The target is a serine/threonine-protein kinase from Passeriformes.

Target sequence: VHSLSPHPRPSVPHTPTPSQSSFQTASELYQLGPQLGSGGFGTVFSGIRLSDGSPVAIKRVARDSVLQWDELPDGTRVPVEIVLMEKVGSGCHNIIQLLDWFELPDSFLLVMERPEPSQDLLHFLLEQGFLCEELARWLFCQVLEAVRHCTACGVLHRDIKPENLLLDLDSGNLKLIDFGCGTFLQEQVFTQFAGTRTYSPPEWICLGVYHGHSATIWSLGVLLYVMVCGNLPFREDQDIRLGHTFWLLSPECQHLIRWCLSKHPADRPELEEILRHPWQQLPTAKMPTSPPSLCVTDLQFGYRNFHLIE

Starting binder: RRRRNREGGVISPEDFLLFLDFMLSLFQNMLEKIANAGSEEERRAIIADYMARFAEYTQLFFEYNGQ

Co-folded model of the target and the binder:
Amino acid sequence: VHSLSPHPRPSVPHTPTPSQSSFQTASELYQLGPQLGSGGFGTVFSGIRLSDGSPVAIKRVARDSVLQWDELPDGTRVPVEIVLMEKVGSGCHNIIQLLDWFELPDSFLLVMERPEPSQDLLHFLLEQGFLCEELARWLFCQVLEAVRHCTACGVLHRDIKPENLLLDLDSGNLKLIDFGCGTFLQEQVFTQFAGTRTYSPPEWICLGVYHGHSATIWSLGVLLYVMVCGNLPFREDQDIRLGHTFWLLSPECQHLIRWCLSKHPADRPELEEILRHPWQQLPTAKMPTSPPSLCVTDLQFGYRNFHLIE
Amino acid sequence: RRRRNREGGVISPEDFLLFLDFMLSLFQNMLEKIANAGSEEERRAIIADYMARFAEYTQLFFEYNGQ
Repeated sequence: VHSLSPHPRPSVPHTPTPSQSSFQTASELYQLGPQLGSGGFGTVFSGIRLSDGSPVAIKRVARDSVLQWDELPDGTRVPVEIVLMEKVGSGCHNIIQLLDWFELPDSFLLVMERPEPSQDLLHFLLEQGFLCEELARWLFCQVLEAVRHCTACGVLHRDIKPENLLLDLDSGNLKLIDFGCGTFLQEQVFTQFAGTRTYSPPEWICLGVYHGHSATIWSLGVLLYVMVCGNLPFREDQDIRLGHTFWLLSPECQHLIRWCLSKHPADRPELEEILRHPWQQLPTAKMPTSPPSLCVTDLQFGYRNFHLIE
Repeated sequence: RRRRNREGGVISPEDFLLFLDFMLSLFQNMLEKIANAGSEEERRAIIADYMARFAEYTQLFFEYNGQ
């Protein structure tokens, strides 16, 4: 028996993966690549999982930037983002999967799957201007599935917006990212804000309160409007203003957007009512792909555009 | 709970107008529901519900603005 050095109090981060032991470090499991971006969410790096060569994204979160902490069952204190991503698990293809995590002296590393090539929906919309209803419906349905899964797991994301929706350019499938503003779903009102003001509901702006479900529905209404119209449905003071292009949409799309953007939270649809709305029942269109004519340089520049969004 | 200001409950004209617009929208929605109600019992239920909402939102507005 060859003994290893004793570990009286290993602080090795724990995930449900069997590759995490008190004797391994992140550098033995993952190869760090170039930076993909940075902001209030932390710093994200490209990476490779050494065991199988799979692409990963490695997010570094400084301890000082953590908004909310929680404890794992073993008592380990971690950013709530880790707990939330473990609760959503791998059960929904429309949510980015947390593969591993590590605690460093002044930060945490979160290792996530990395679809390649990929681009966030904000950058995609900037390139397209706006989406036809068939493509928007197909993408929006995937956002609804991600939200449904979060709800089923007791998780509230609180920051649904195009920047947090990653488009897999090969499949056209969409993944919800960045649970750093998230929290646990609760029946009681929230009185502390997280997320993005331009996607926050009027009850927050005017009254300093919101409920998780109805605030999420509001953000979905703003998202849908941006997808099909190419701009925000209001001015700086949260005064709803539907531009000229909105009135050119199908009656079903107009109705759904207006319903989600009901000023009073009790008048907004439930998620299941959105799923069975007539607009959601119309035909969809997948993102077009042309494999023989695709340029490798265009696919590689998808990651470079991520840096330019900052 | 975050408060919008700490100056002894002074409410700016801009904040009050935003609140009034919010409350007017609630009132208009109540009137629409009343117009579409099929019975007096349904109308009374709608009015009771919305009067409770008016009271709640008024209380929250003043709490949020330090009253």

All structures and binding outcomes here were predicted computationally, and none was measured in an experiment.

## Variant 1: S25V

S25, in the binder's first helix, only grazed target K263 and H264. The S25V variant showed poorer predicted binding, so the starting binder remained the working design. No reliable pose emerged. Valine's branching near the backbone may have suited the helix poorly.

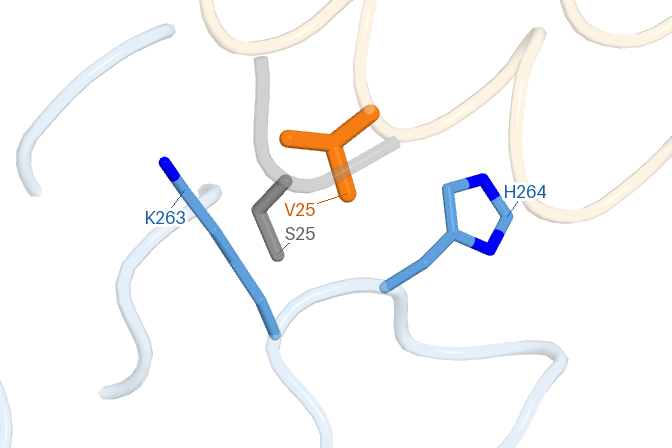
S25V beside target K263 and H264, with the old side chain gray, the new one orange and target residues blue. Only one of the repeated predictions is pictured each time, with dashes for its possible hydrogen bonds; only those that persist from model to model count as bonds in the text.

## Variant 2: F19I

Binder F19, also in the first helix, rested against target L207. With F19I in place, the binder was predicted to bind more loosely, and the mutation was dropped. Its placement was uncertain, but isoleucine may have lacked the reach to cover L207.

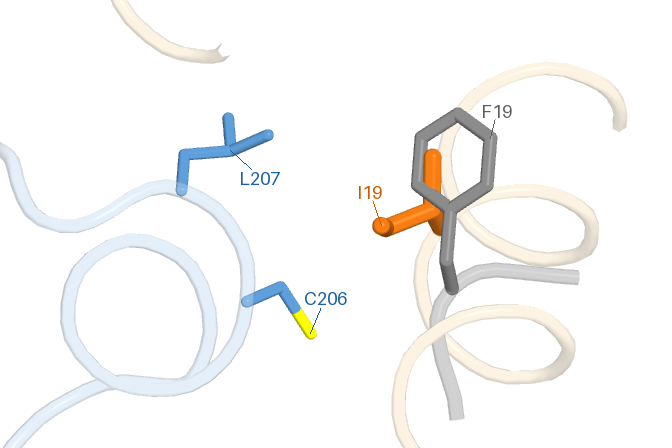
F19I with target C206 and L207.

## Variant 3: F22Q/Y57S

Binder F22, in the first helix, contacted target P202, C206, L207, K263 and H264, while Y57 in the second helix touched L207. Predicted affinity following F22Q/Y57S turned out lower, and neither mutation was kept. The complex could not be modelled with confidence. Losing two aromatic rings probably removed packing, though their effects could not be separated.

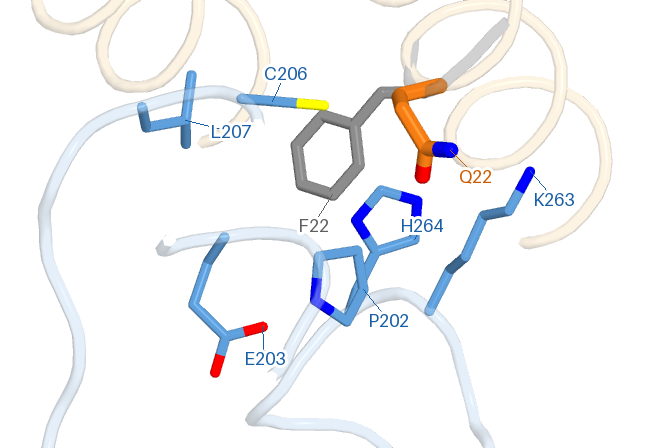
F22Q laid onto the earlier design's pose, among target P202, E203, C206, L207, K263 and H264.

## Variant 4: R2E/Y57D

R2, in the binder's N-terminal loop, brushed target T191, and binder Y57 lay against target L207. The predicted outcome for R2E/Y57D was a gain, and it became the working design.

D57 retained the L207 contact and added a hydrogen bond to target H264, although binder L26 lost its backbone bond to that histidine. E2 only skimmed target T191 and Q192. A short carboxylate accepting a bond from histidine could explain the gain, but E2 may also have contributed.

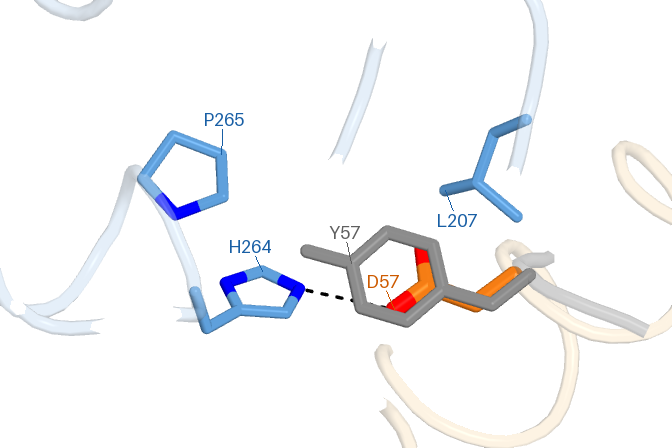
Y57D with target L207, H264 and P265.

## Variant 5: R4L/F22I

Binder loop residue R4 hydrogen-bonded to the backbone of target I205, and binder F22 sat among target P202, E203, C206, L207, K263, H264 and P265. The R4L/F22I variant showed far poorer predicted binding and was discarded. It had no dependable pose. Leucine's side chain cannot donate a hydrogen bond and isoleucine covers less surface than phenylalanine, so either could have hurt.

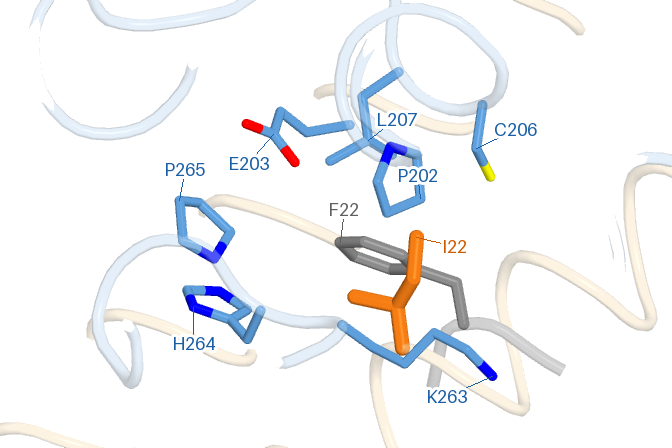
F22I among target P202, E203, C206, L207, K263, H264 and P265.

## Variant 6: R1L/S25I

R1, at the binder's N terminus, touched target T191 and V209 and hydrogen-bonded to the L207 backbone. Binder S25 now rested on target K263. Once R1L/S25I was introduced, the binder was predicted to bind much more loosely, and the working design stood. The new contacts were uncertain. Isoleucine may have repeated valine's problem at position 25, but the loss of arginine confounded that reading.

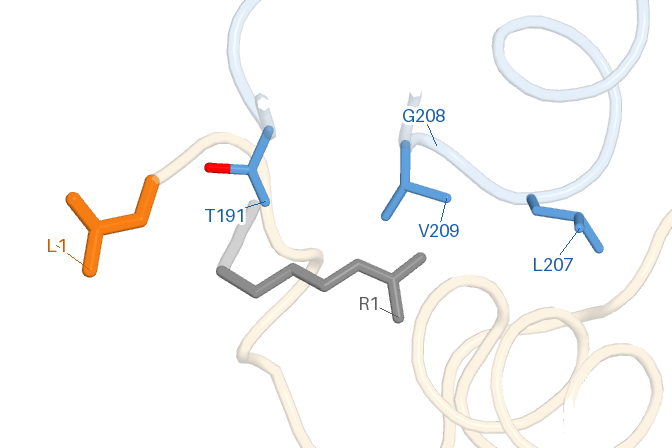
R1L laid onto the earlier design's pose, near target T191, L207, G208 and V209.

## Variant 7: D57Y/Y64F

In the binder's second helix, D57 engaged target L207 and H264, and Y64 covered target C206, L207 and G208. Computed affinity following D57Y/Y64F was about unchanged, and the pair was not retained.

F64 kept the same partners, suggesting that the hydroxyl was dispensable. Y57 touched L207 without bonding to H264. Either that bond mattered little here or F64 offset its loss.

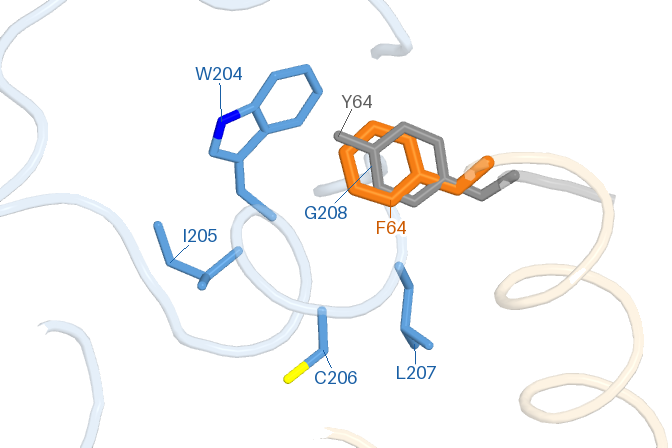
Y64F with target W204, I205, C206, L207 and G208.

## Variant 8: F61N

Binder F61, in the second helix, made only glancing contact with target C206 and L207. Against the working design, the predicted outcome for F61N was a large loss, so phenylalanine stayed. No trustworthy pose was found, and the light original contacts did not explain the drop. The ring may have supported the binder's own core.

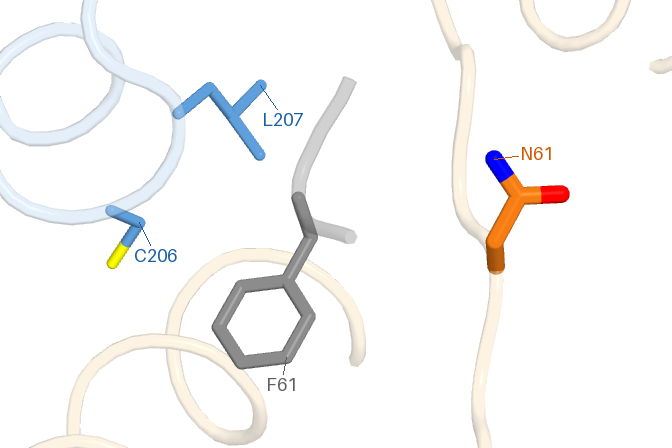
F61N laid onto the earlier design's pose, beside target C206 and L207.

## Variant 9: R1E/D57H

Binder R1 reached target T191, V209 and the L207 backbone, while binder D57 met target L207 and H264. The R1E/D57H variant showed much poorer modelled binding and was set aside. Its position on the target was unresolved. Glutamate could not replace arginine as a hydrogen-bond donor, and histidine may have paired poorly with H264.

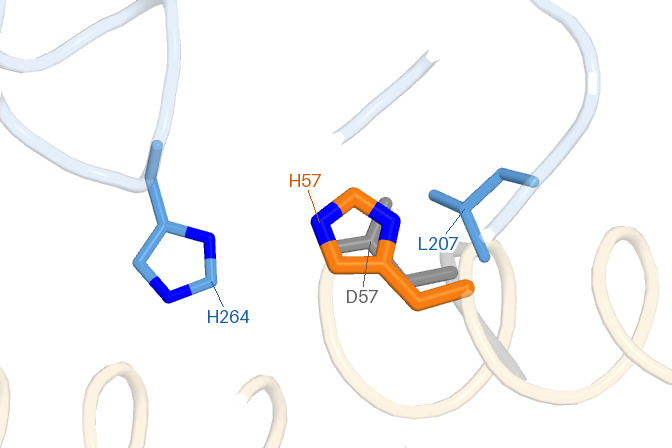
D57H beside target L207 and H264.

## Variant 10: F22W

Binder F22 occupied the patch formed by target P202, E203, C206, L207, K263, H264 and P265. With F22W in place, the binder was predicted to bind far more tightly, making this the working design.

Tryptophan touched the same residues, probably filling the patch more fully with its larger ring system. The pose also shifted: binder L18, L60 and F61 gained packing against target C206, V189 and L207, respectively, while binder Y64 left C206, L207 and G208. Part of the benefit may have come from this reseating.

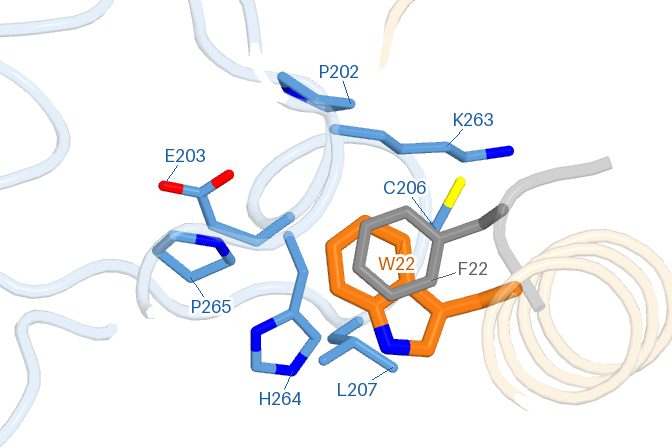
F22W among target P202, E203, C206, L207, K263, H264 and P265.

## Variant 11: R6A/D57R

Binder loop residue R6 lightly touched target T191, Q192 and W204, and binder D57 still contacted target L207 and bonded to H264. Predicted affinity following R6A/D57R turned out far lower, and both mutations were dropped. No clear pose emerged. A long, positive arginine may have fitted badly near target H264 and K263, though R6A could not be excluded as a cause.

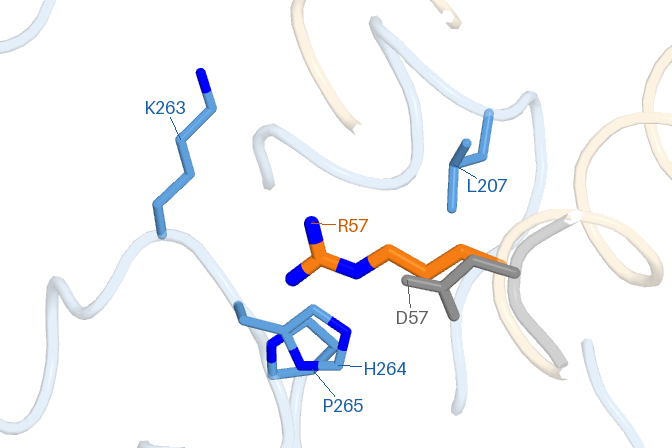
D57R laid onto the earlier design's pose, near target L207, K263, H264 and P265.

## Variant 12: W22H

Binder W22 bridged the target segments around C206 and H264. The computed outcome for W22H, relative to the working design, was a large loss, so tryptophan was kept. The variant could not be placed reliably. Histidine is aromatic but smaller and more polar, which suggested that this patch needed a broad hydrophobic surface.

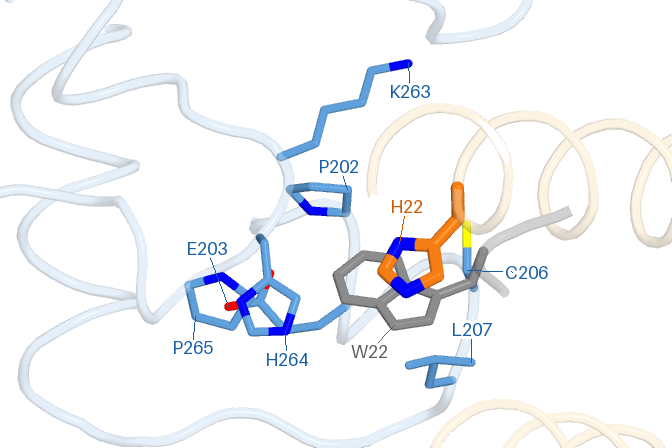
W22H among target P202, E203, C206, L207, K263, H264 and P265.

## Variant 13: S25D/E63K

Binder S25 lay against target K263, while E63 in the binder's second helix had no consistent target partner. The S25D/E63K variant showed better predicted binding and became the working design.

D25 still touched K263, and K63 found no stable contact. Aspartate may have complemented the lysine's charge as valine and isoleucine could not, but no salt bridge appeared, and neither mutation was tested alone.

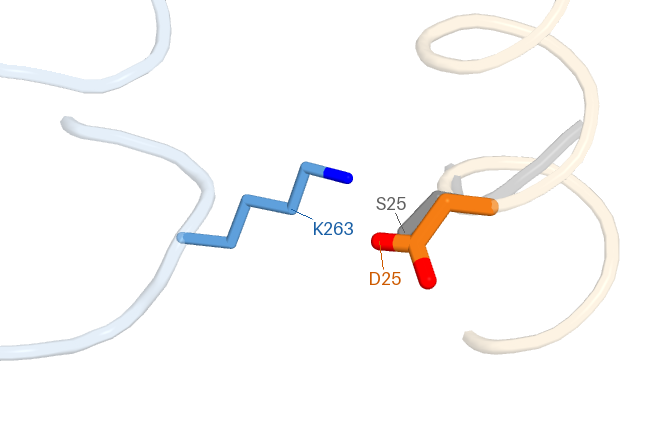
S25D beside target K263.

## Variant 14: E2R/K33R

Binder E2 by now formed a salt bridge with target R197, and K33 in the binder's first helix just reached target D267. Once E2R/K33R was introduced, the binder was predicted to bind about as before, and the working design was retained. R33 made a salt bridge with D267, while R2 lost R197 and only grazed target I205 and Q238. The two effects may have cancelled.

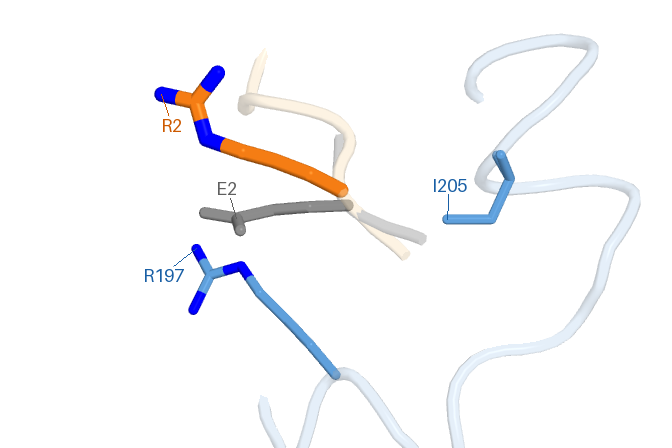
E2R with target R197 and I205.

## Variant 15: L26I/D57E

Binder L26, in the first helix, leaned on target H264, while binder D57 bonded to that histidine and touched target L207. Predicted affinity following L26I/D57E turned out much lower, and the pair was rejected.

The contacts did not explain this. Both positions kept their interactions, E57 added packing against H264, and binder R4 gained contact with target G208. Strain from a branched helical residue or a longer acid was possible.

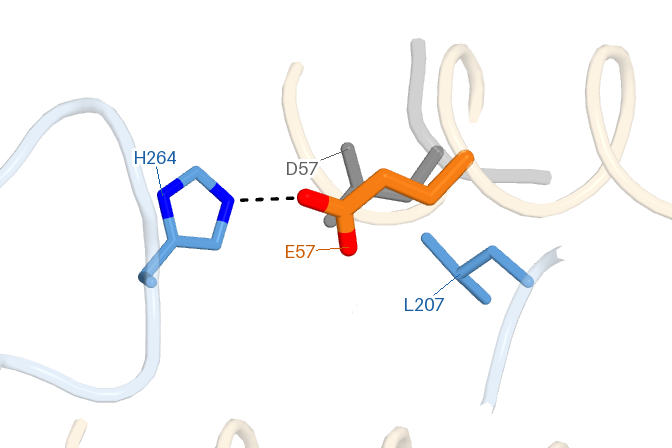
D57E beside target L207 and H264.

## What the predictions favor

The best design carried R2E/F22W/S25D/Y57D/E63K and was predicted to bind far better than the starting binder, with a confidently modelled interface.

Final binder: RERRNREGGVISPEDFLLFLDWMLDLFQNMLEKIANAGSEEERRAIIADYMARFAEDTQLFFKYNGQ

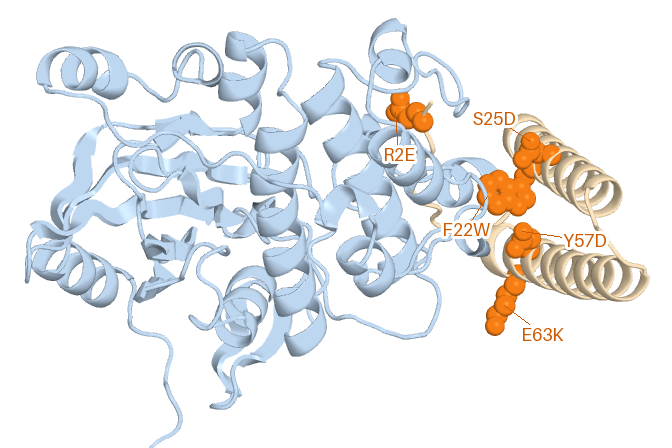
The final complex, with the target pale blue, the binder pale orange and side chains that differ from the start as orange spheres.

Above all, the predictions favored tryptophan at binder position 22, spanning target P202, E203, C206, L207, K263, H264 and P265. Around it they favored hydrophobic cover: binder F19 and F61 on target L207, binder L18 on target I205 and C206, binder L26 on target H264, and binder L60 and Y64 on target V189 and V209.

They also favored short acids at binder positions 25 and 57, facing target K263 and H264, although each arrived with a second mutation. Salt bridges joined binder E2, D21 and R53 to target R197, K263 and D267, respectively.

The clearest things to avoid were histidine at binder position 22, replacing the rings at 19 or 61 with smaller side chains, and valine at 25. On the weaker evidence of paired mutations, the predictions also disfavored glutamine at 22, isoleucine at 22, 25 or 26, serine, histidine, arginine or glutamate at 57, and removal of the loop arginines at 1, 4 or 6.